Student: The target is a bacterial response regulator: MAEPTVLVVDDSPTVRKIVQMTLQREHIRVITVGDGLSALTSVADEMPAVILLDIQLPRMDGYQICQIIRKNLQFRQIPIIMLSGKDGLFDKMRGRLAGSTEYLTKPFDSVELVQTVKKHLANWQERVPSQQEGARHRLRYRG

The starting antibody Fv is: VH: EVQLVESGGGLVQPGKSLKLSCEASGFDFSRNLMHWVRQAPGRGLESVAYILGDGSQIKYADAVKGRFTVSRDNAKNLLFLQMNILKSEDTAMYYCARFHLIKSYWGQGTMVTVSS VL: DIQMTQSPSSLPASLGDRVTINCQASQDIGNFLNWYQQKPGKAPKLLIYYASYLVDGVPSRFSGSGSGRDSSFTISSLESEDIGSYYCQQNDGDSYTFGPGTKLEIK

Co-folded model of the target and the binder:
């Protein structure tokens, strides 16, 4: 069974390093990228269990990335946690319209970050409908 | 390196059947939605069918519903298109494709000619 | 199902010209529109996704714009390597529909 991966999308190398180190101490596999093209490439190549997505990114912003993921049949169920520099009502409303799952405000409390990520990782096994055993499991029970 | 290789095309009479195959490598085939797309000579691209990685959702173009069946063998990394009751308008190059969020991968195609 | 149209169907142009290809959907598809290039004898290649974003490695002379029902594709200065056919494709929701294509020929 594949190991769940967290994808971190933030154009700040410092934020990427801090989040990566924090999650790695919890034995969580992490991939970090700095822009929207790399984010969409990683989503399609890695099929992450959870995405941490900065709103302010060069060229393609976090809302547009979220919309693209939510429209895709293969990826629309991946939890997306938006990373915001402000805890504003308009930012939260726009995130929900784009299809985000939750918000975290920067700078992060490391405990809050880990708890939020682990909450969505805990649901990962239930969200993977195409586990290789599904078809063979049905055949065994019926045949 | 992602590779998609179609096979099974050929000349066939109207009303007959043909089965196409696509062998995939270089990616986790079992997790990926796969497509069949065709192109009649001198004409445009037409989506034929797609199938989700686990086979749980399948969609066909109206022109082929009831005649074509898409399937996959994830243990062997194979995608199939069973074409029954072939018509002259099914004459086309048939491509196996994977539509990524920001990339597309296509095979070289296999030619199907339906002619009396 | 969403129907797609393209204009023109054939486009002869000279090197250095600015060329524009138009695409129309039968319903509002937002920005869920891609542009493909197909060179003679080759499989199609994705150039533009989400209406206006270039795939990595695609030259900056290519651009896309529009949303909703109307989108366009532009080559700012035509080069000889741009010969081929161009297709829009909608990917709004659970269907994938190509336009009928535009054949680009250099005079």
């Amino acid at each position: 069974m594949a190991e769940p991966t967290v994808l971190v999308v933030d154009d700040s190398p410092t934020v990427r390093k801090i989040v990566q180190m924090t999650l790695q101490r919890e034995h969580i596999r992490v991939i970090t990228v700095g822009d929207g093209l790399s984010a969409l490439t990683s989503v399609a190549d890695e099929m992450p269990a959870v995405i941490l997505l900065d709103i302010q990114l060069p060229r393609m912003d976090g809302y547009q990335i979220c919309q693209i993921i939510r429209k895709n049949l293969q990826f629309r169920q991946i939890p997306i946690i938006m990373l915001s520099g402000k805890d504003g009502l308009f930012d939260k409303m726009r995130g929900r319209l784009a299809g985000s799952t939750e918000y975290l405000t920067k700078p992060f409390d490391s405990v809050e970050l880990v708890q939020t990520v682990k909450k969505h990782l805990a649901n990962w096994q239930e969200r993977v409908p195409s586990q290789q055993e599904g078809a063979r499991h049905r055949l065994r029970y019926r045949g | 390196e992602v590779q998609l290789v179609e096979s099974g095309g050929g000349l066939v009479q109207p009303g007959k059947s043909l089965k196409l195959s696509c062998e995939a490598s270089g990616f986790d085939f079992s997790r990926n939605l796969m497509h069949w797309v065709r192109q009649a000579p001198g004409r445009g691209l037409e989506s034929v069918a797609y199938i989700l990685g686990d086979g749980s959702q399948i969609k066909y173009a109206d022109a082929v519903k009831g005649r074509f069946t898409v399937s996959r063998d994830n243990a062997k990394n194979l995608l199939f298109l069973q074409m029954n009751i072939l018509k002259s308008e099914d004459t086309a190059m048939y491509y196996c494709a994977r539509f990524h969020l920001i990339k597309s991968y296509w095979g070289q195609g296999t030619m199907v000619t339906v002619s009396s | 199902d969403i129907q797609m149209t393209q204009s023109p169907s054939s486009l002869p142009a000279s090197l250095g010209d600015r060329v524009t290809i138009n695409c129309q959907a039968s319903q509002d598809i937002g920005n869920f529109l891609n542009w493909y290039q197909q060179k003679p004898g080759k499989a199609p290649k994705l150039l533009i996704y989400y209406a206006s974003y270039l795939v990595d490695g695609v030259p900056s002379r290519f651009s896309g714009s529009g949303s909703g029902r109307d989108s366009s594709f532009t080559i700012s200065s035509l080069e000889s390597e741009d010969i081929g056919s161009y297709y829009c494709q909608q990917n709004d929701g659970d269907s994938y529909t190509f336009g009928p294509g535009t054949k680009l020929e250099i005079k």

Tutor: All the structures and binding outcomes here are computed predictions, not laboratory measurements.

Student: Numbering each chain sequentially, round one changes VH leucine 101 to valine and VL tyrosine 96 to valine. What happens?

Tutor: The modelled interaction gets weaker, so the starting design stays. In CDR-H3, Leu101 nestles against the target's Leu40, Val43, Ala44, Asn72 and Phe75. Valine keeps only Leu40 and Phe75, probably being too short for this largely hydrophobic patch. VL position 96 also loses a glancing contact with target Asn72, so either edit could contribute.

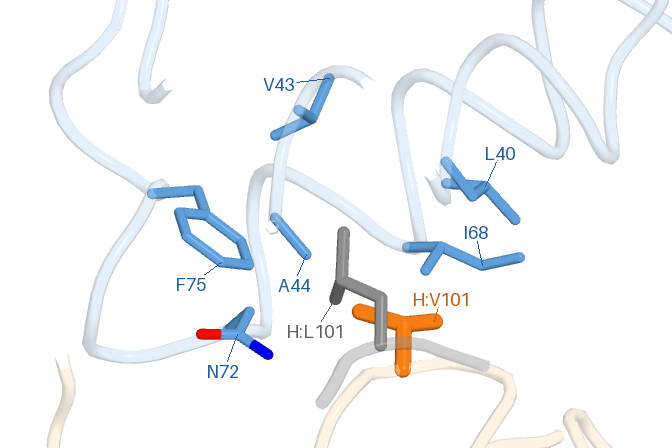
VH leucine 101 to valine, with the old side chain gray, the new one orange, and target Leu40, Val43, Ala44, Ile68, Asn72 and Phe75 blue. The close-ups each come from a single predicted structure, whose polar contacts are dashed; the discussion ignores those that don't recur across predictions.

Student: What about VH glutamine 57 to glutamate with VH arginine 98 to tyrosine?

Tutor: The pair is predicted to bind better and is carried forward. Position 57, in CDR-H2, rests on target Leu73 either way. Position 98, in CDR-H3, gives up faint contacts with target Ala44 and Asp45, while VH Asn32 gains a hydrogen bond to target Gln74. The benefit may be indirect, and neither edit can be credited alone.

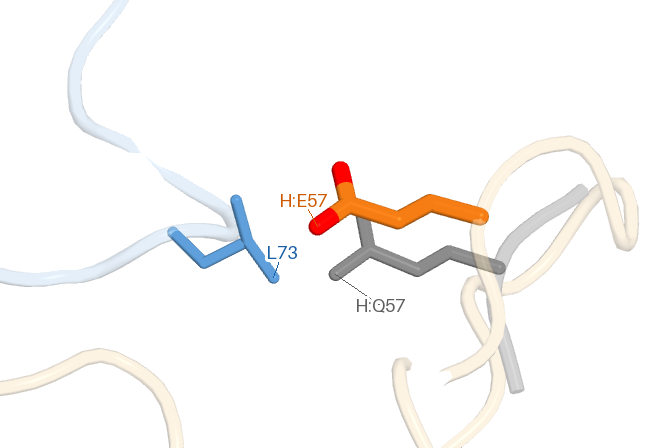
VH glutamine 57 to glutamate, beside target Leu73.

Student: Round three changes VH histidine 100 to isoleucine and VL tyrosine 50 to leucine. How does it fare?

Tutor: It falls far below the best design so far in silico. His100 in CDR-H3 hydrogen-bonds to target Asp45, and Tyr50 in CDR-L2 to target Gln67. Their nonpolar replacements find hydrophobic contacts but cannot make those bonds. The binder also shifts, taking VH Leu33, Tyr50 and Glu57 off target Leu73.

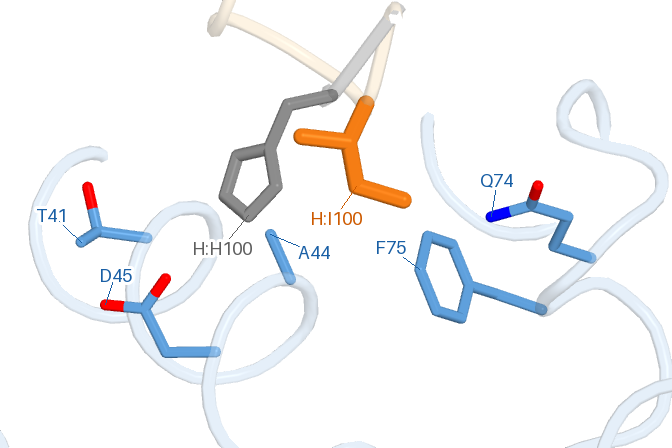
VH histidine 100 to isoleucine, with target Thr41, Ala44, Asp45, Gln74 and Phe75.

Student: And VH glutamate 57 to phenylalanine with VL aspartate 94 to alanine?

Tutor: The calculation strongly disfavors them. Both original residues touch target Leu73, and Asp94, in CDR-L3, forms a salt bridge with target Arg76 that alanine cannot make. That loss may matter, but the variant cannot be placed reliably, so its new contacts are unknown.

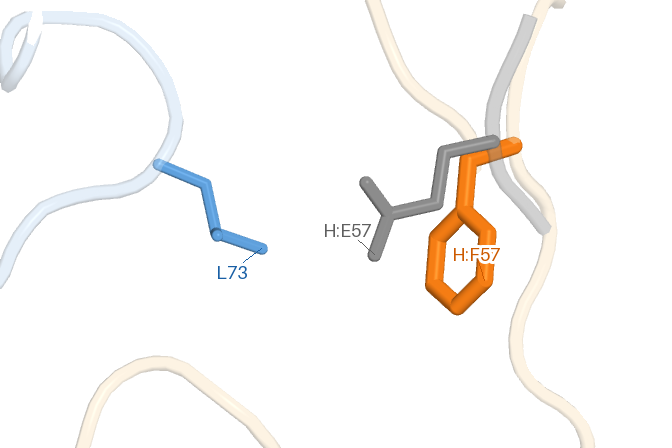
VH glutamate 57 to phenylalanine, with target Leu73.

Student: What comes of VH lysine 103 to arginine plus VL aspartate 92 to tyrosine?

Tutor: The modelled interaction gets stronger, and both edits are kept. In CDR-L3, position 92 trades a salt bridge with target Lys71 for packing against it, plausibly because a ring suits lysine's long hydrocarbon stem. In CDR-H3, Arg103 grazes target Thr41, whereas Lys103 has no lasting contact. This round cannot separate their effects.

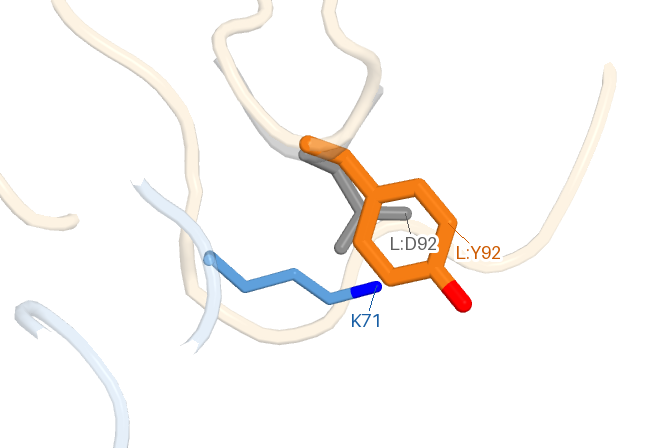
VL aspartate 92 to tyrosine, beside target Lys71.

Student: Round six pairs VH histidine 100 to serine with VL tyrosine 50 to alanine. The result?

Tutor: Predicted binding is much worse. Serine loses the hydrogen bond to target Asp45 and only skims Ala44. Alanine loses the bond to target Gln67 and hardly reaches Gln64 and Ile68. The binder shifts, and a new salt bridge from VH Arg103 to target Asp45 apparently cannot offset the thinner packing.

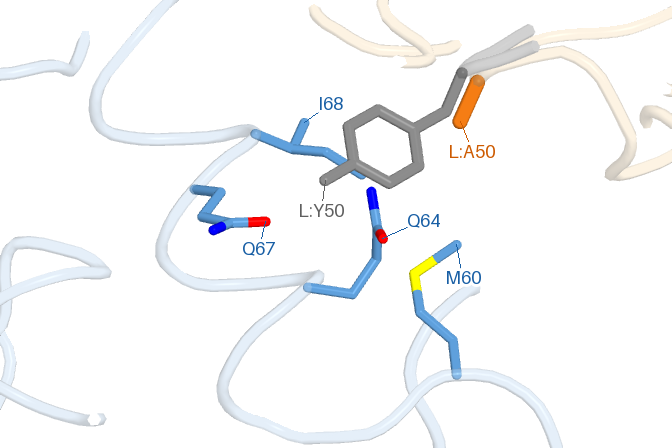
VL tyrosine 50 to alanine, with target Met60, Gln64, Gln67 and Ile68.

Student: How about VL aspartate 56 to leucine and VL aspartate 94 to glutamate?

Tutor: That design underperforms in silico. Position 56, in CDR-L2, loses a marginal contact with target Leu37. Glu94 keeps the negative charge but loses both the contact with target Leu73 and the bridge to Arg76, suggesting that length matters there as well as charge.

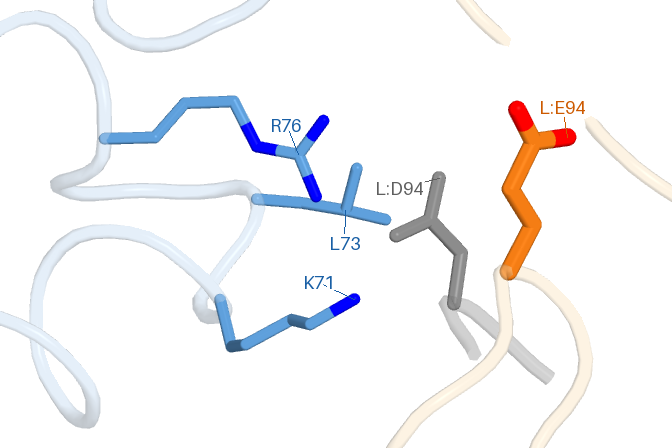
VL aspartate 94 to glutamate, with target Lys71, Leu73 and Arg76.

Student: What follows from VH leucine 101 to tyrosine with VL tyrosine 92 to aspartate?

Tutor: The modelled interaction becomes far weaker. Tyr101 reaches target Ile68 but leaves Val43 and Ala44, as though the ring fits this patch poorly. Asp92 recovers its salt bridge to target Lys71, while VL Asp94 loses its own to Arg76. Both edits may share the cost.

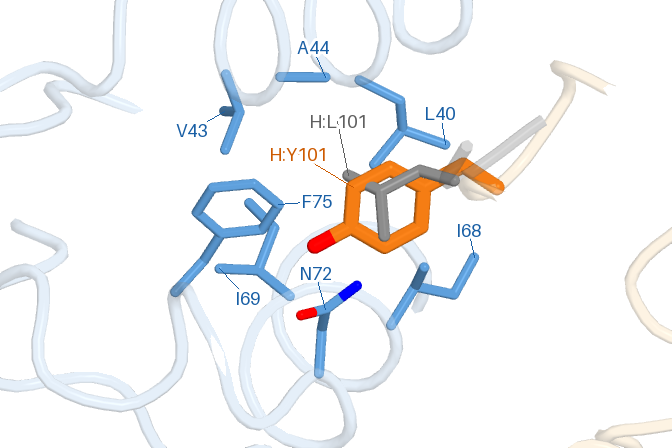
VH leucine 101 to tyrosine, among target Leu40, Val43, Ala44, Ile68, Asn72 and Phe75.

Student: And VH glutamate 57 to arginine with VL aspartate 56 to glutamate?

Tutor: They are disfavored by the calculation. Where Glu57 lightly touches target Leu73, Arg57 puts a positive charge near target Arg76, which probably repels it. Glu56 also loses the faint contact with target Leu37.

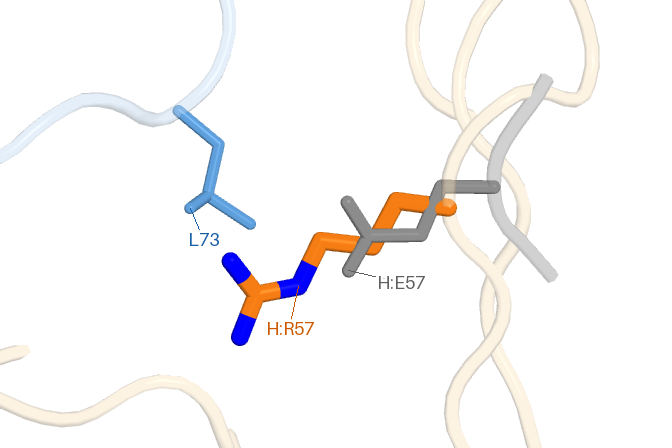
VH glutamate 57 to arginine, with target Leu73.

Student: Round ten changes only VL tyrosine 92 to valine. What does that do?

Tutor: It is predicted to bind much worse. Valine does not hold target Lys71 as the ring does. VL Asp94 also loses its bridge to target Arg76, and VH Leu101 its contact with target Ala44, so tyrosine may help seat the wider interface better than valine can.

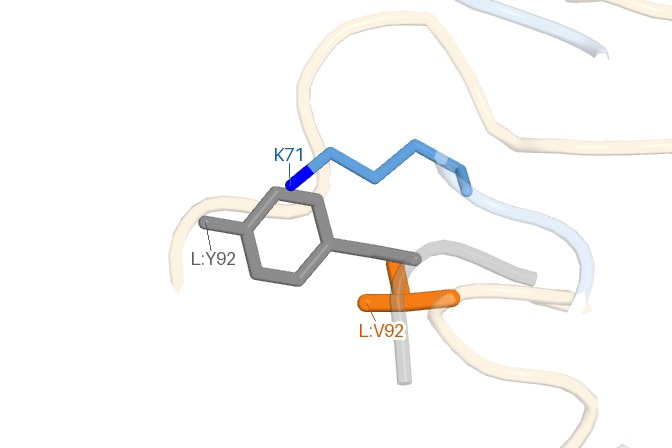
VL tyrosine 92 to valine, with target Lys71.

Student: What about VH arginine 103 to asparagine?

Tutor: Predicted binding is essentially unchanged, and arginine stays. Only the light touch on target Thr41 disappears. That hints that VL Tyr92 matters more than VH Arg103 in round five.

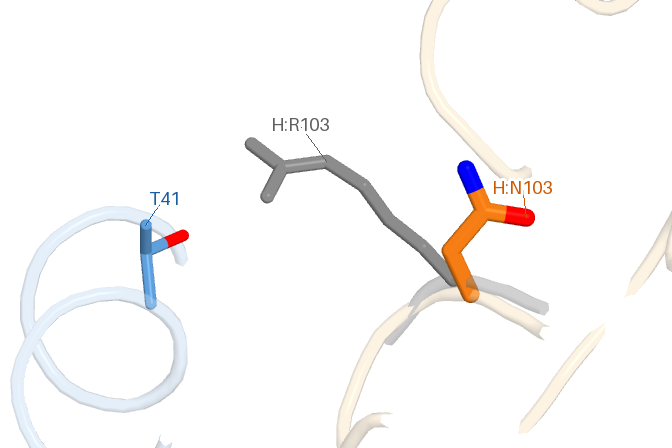
VH arginine 103 to asparagine, with target Thr41.

Student: And VL phenylalanine 32 to tryptophan?

Tutor: It underperforms badly in silico. Either ring in CDR-L1 lies against target Gln67, Ile68 and Lys71, so local contacts do not explain the drop. VL Asp94 does lose target Leu73 and Arg76, so perhaps the extra bulk disturbs the neighboring loop.

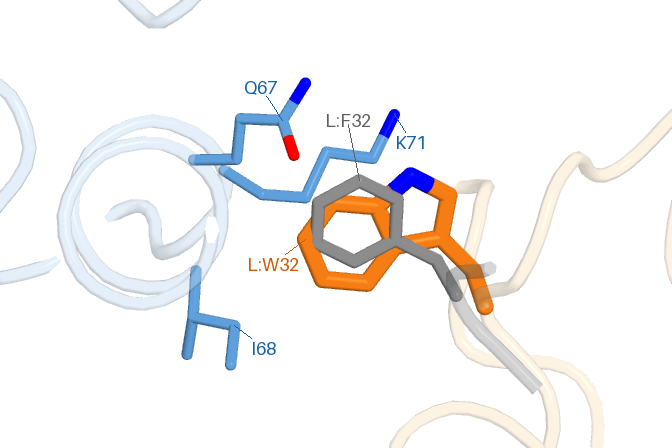
VL phenylalanine 32 to tryptophan, beside target Gln67, Ile68 and Lys71.

Student: Next door, what does VL asparagine 31 to phenylalanine do?

Tutor: The calculation favors it, and it joins the best design so far. Asparagine makes no consistent contact, whereas the ring covers Gln64, Gln67 and Ile68 on a target helix. VL Tyr53 also settles against target Gln64. The added packing seems to outweigh VL Tyr50 losing its contact with Gln64 and its hydrogen bond to Gln67.

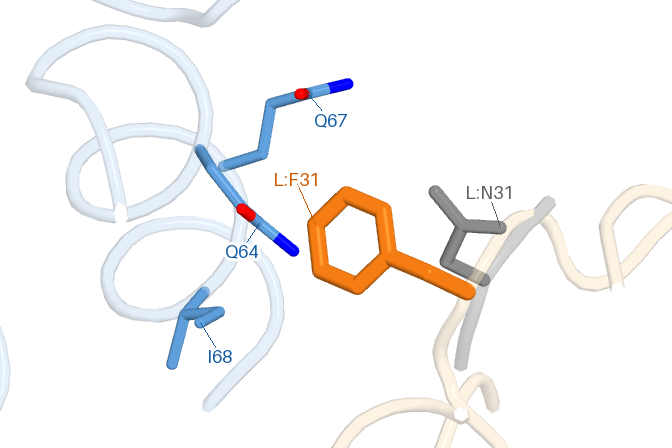
VL asparagine 31 to phenylalanine, beside target Gln64, Gln67 and Ile68.

Student: How does VH leucine 52 to isoleucine compare?

Tutor: The modelled interaction is about level, so leucine remains. This CDR-H2 position loses its contact with target Leu73, which appears dispensable, perhaps because other binder residues also reach Leu73.

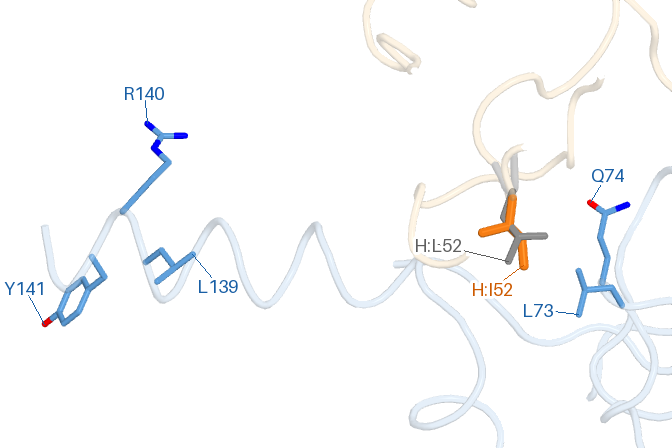
VH leucine 52 to isoleucine, with target Leu73, Gln74, Leu139, Arg140 and Tyr141.

Student: What about VH histidine 100 to valine with VL phenylalanine 31 to arginine?

Tutor: The pair roughly ties in silico and is not kept. Val100 loses the hydrogen bond to target Asp45 but holds Ala44 and adds Phe75. Arg31 merely brushes target Gln64. New contacts may compensate, including VH Asn32 with target Gln74 and VL Tyr50 with target Gln64. So histidine seems replaceable, at least in this combination.

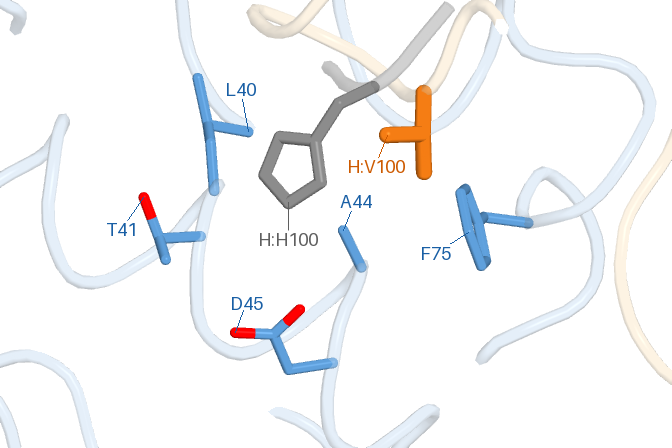
VH histidine 100 to valine, with target Leu40, Thr41, Ala44, Asp45 and Phe75.

Student: And VH leucine 33 to tyrosine with VL phenylalanine 31 to tryptophan?

Tutor: Predicted binding is worse. In CDR-H1, Tyr33 keeps the packing and backbone hydrogen bond with target Gln74 but loses Leu73. Trp31 covers the same residues as phenylalanine, while VL Tyr53 stops packing against target Gln64. Either larger side chain could be responsible.

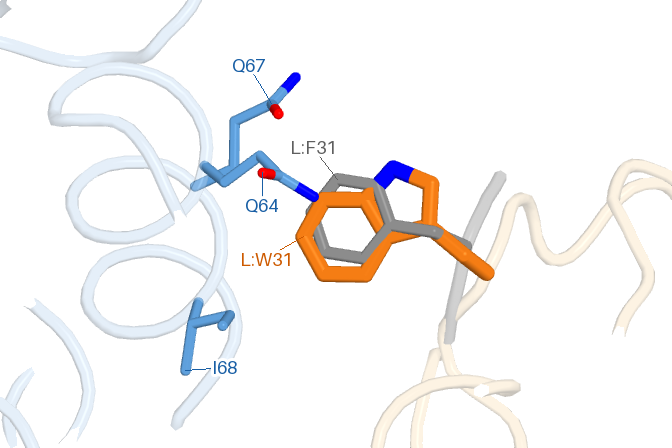
VL phenylalanine 31 to tryptophan, beside target Gln64, Gln67 and Ile68.

Student: Which design is best overall?

Tutor: The one from round thirteen, predicted to bind far better than the start, with a confidently modelled interface. It carries VH Glu57, Tyr98 and Arg103, and VL Phe31 and Tyr92: VH: EVQLVESGGGLVQPGKSLKLSCEASGFDFSRNLMHWVRQAPGRGLESVAYILGDGSEIKYADAVKGRFTVSRDNAKNLLFLQMNILKSEDTAMYYCAYFHLIRSYWGQGTMVTVSS VL: DIQMTQSPSSLPASLGDRVTINCQASQDIGFFLNWYQQKPGKAPKLLIYYASYLVDGVPSRFSGSGSGRDSSFTISSLESEDIGSYYCQQNYGDSYTFGPGTKLEIK

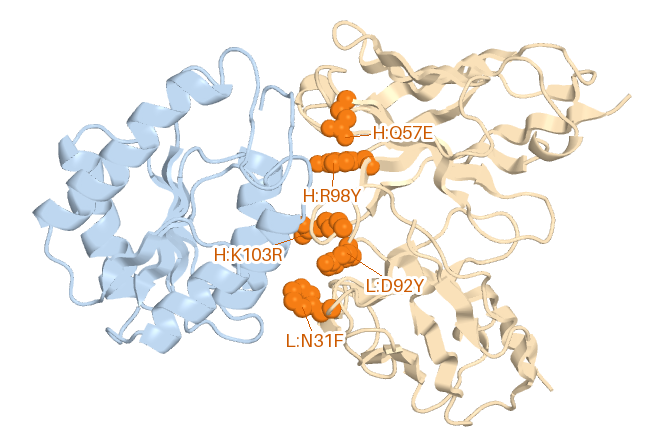
The whole final complex, with the target pale blue, the binder pale orange, and side chains that differ from the start as orange spheres.

Student: So what does this target want from a binder?

Tutor: The predictions favor aliphatic packing on the target's patch around Leu37, Leu40, Val43, Ala44 and Phe75, supplied by VH Leu101 and Ile102. They favor aromatic rings along the target helix from Gln64 to Lys71: VL Phe31, Phe32 and Tyr92, each supported by a single edit, and probably VL Tyr50. At the target loop bearing Leu73, Gln74 and Arg76, they favor VH Leu33 and the short, acidic VL Asp94.

They disfavor tryptophan at VL 32 and valine at VL 92. Less certainly, since these edits come in pairs, they disfavor shrinking VL Tyr50, resizing VH Leu101, replacing VL Asp94, and placing a positive charge at VH 57 near target Arg76. VH 52 and 103 tolerate the edits tried. Overall, the calculation favors adding a ring where target surface lies within reach over enlarging a side chain that already fits.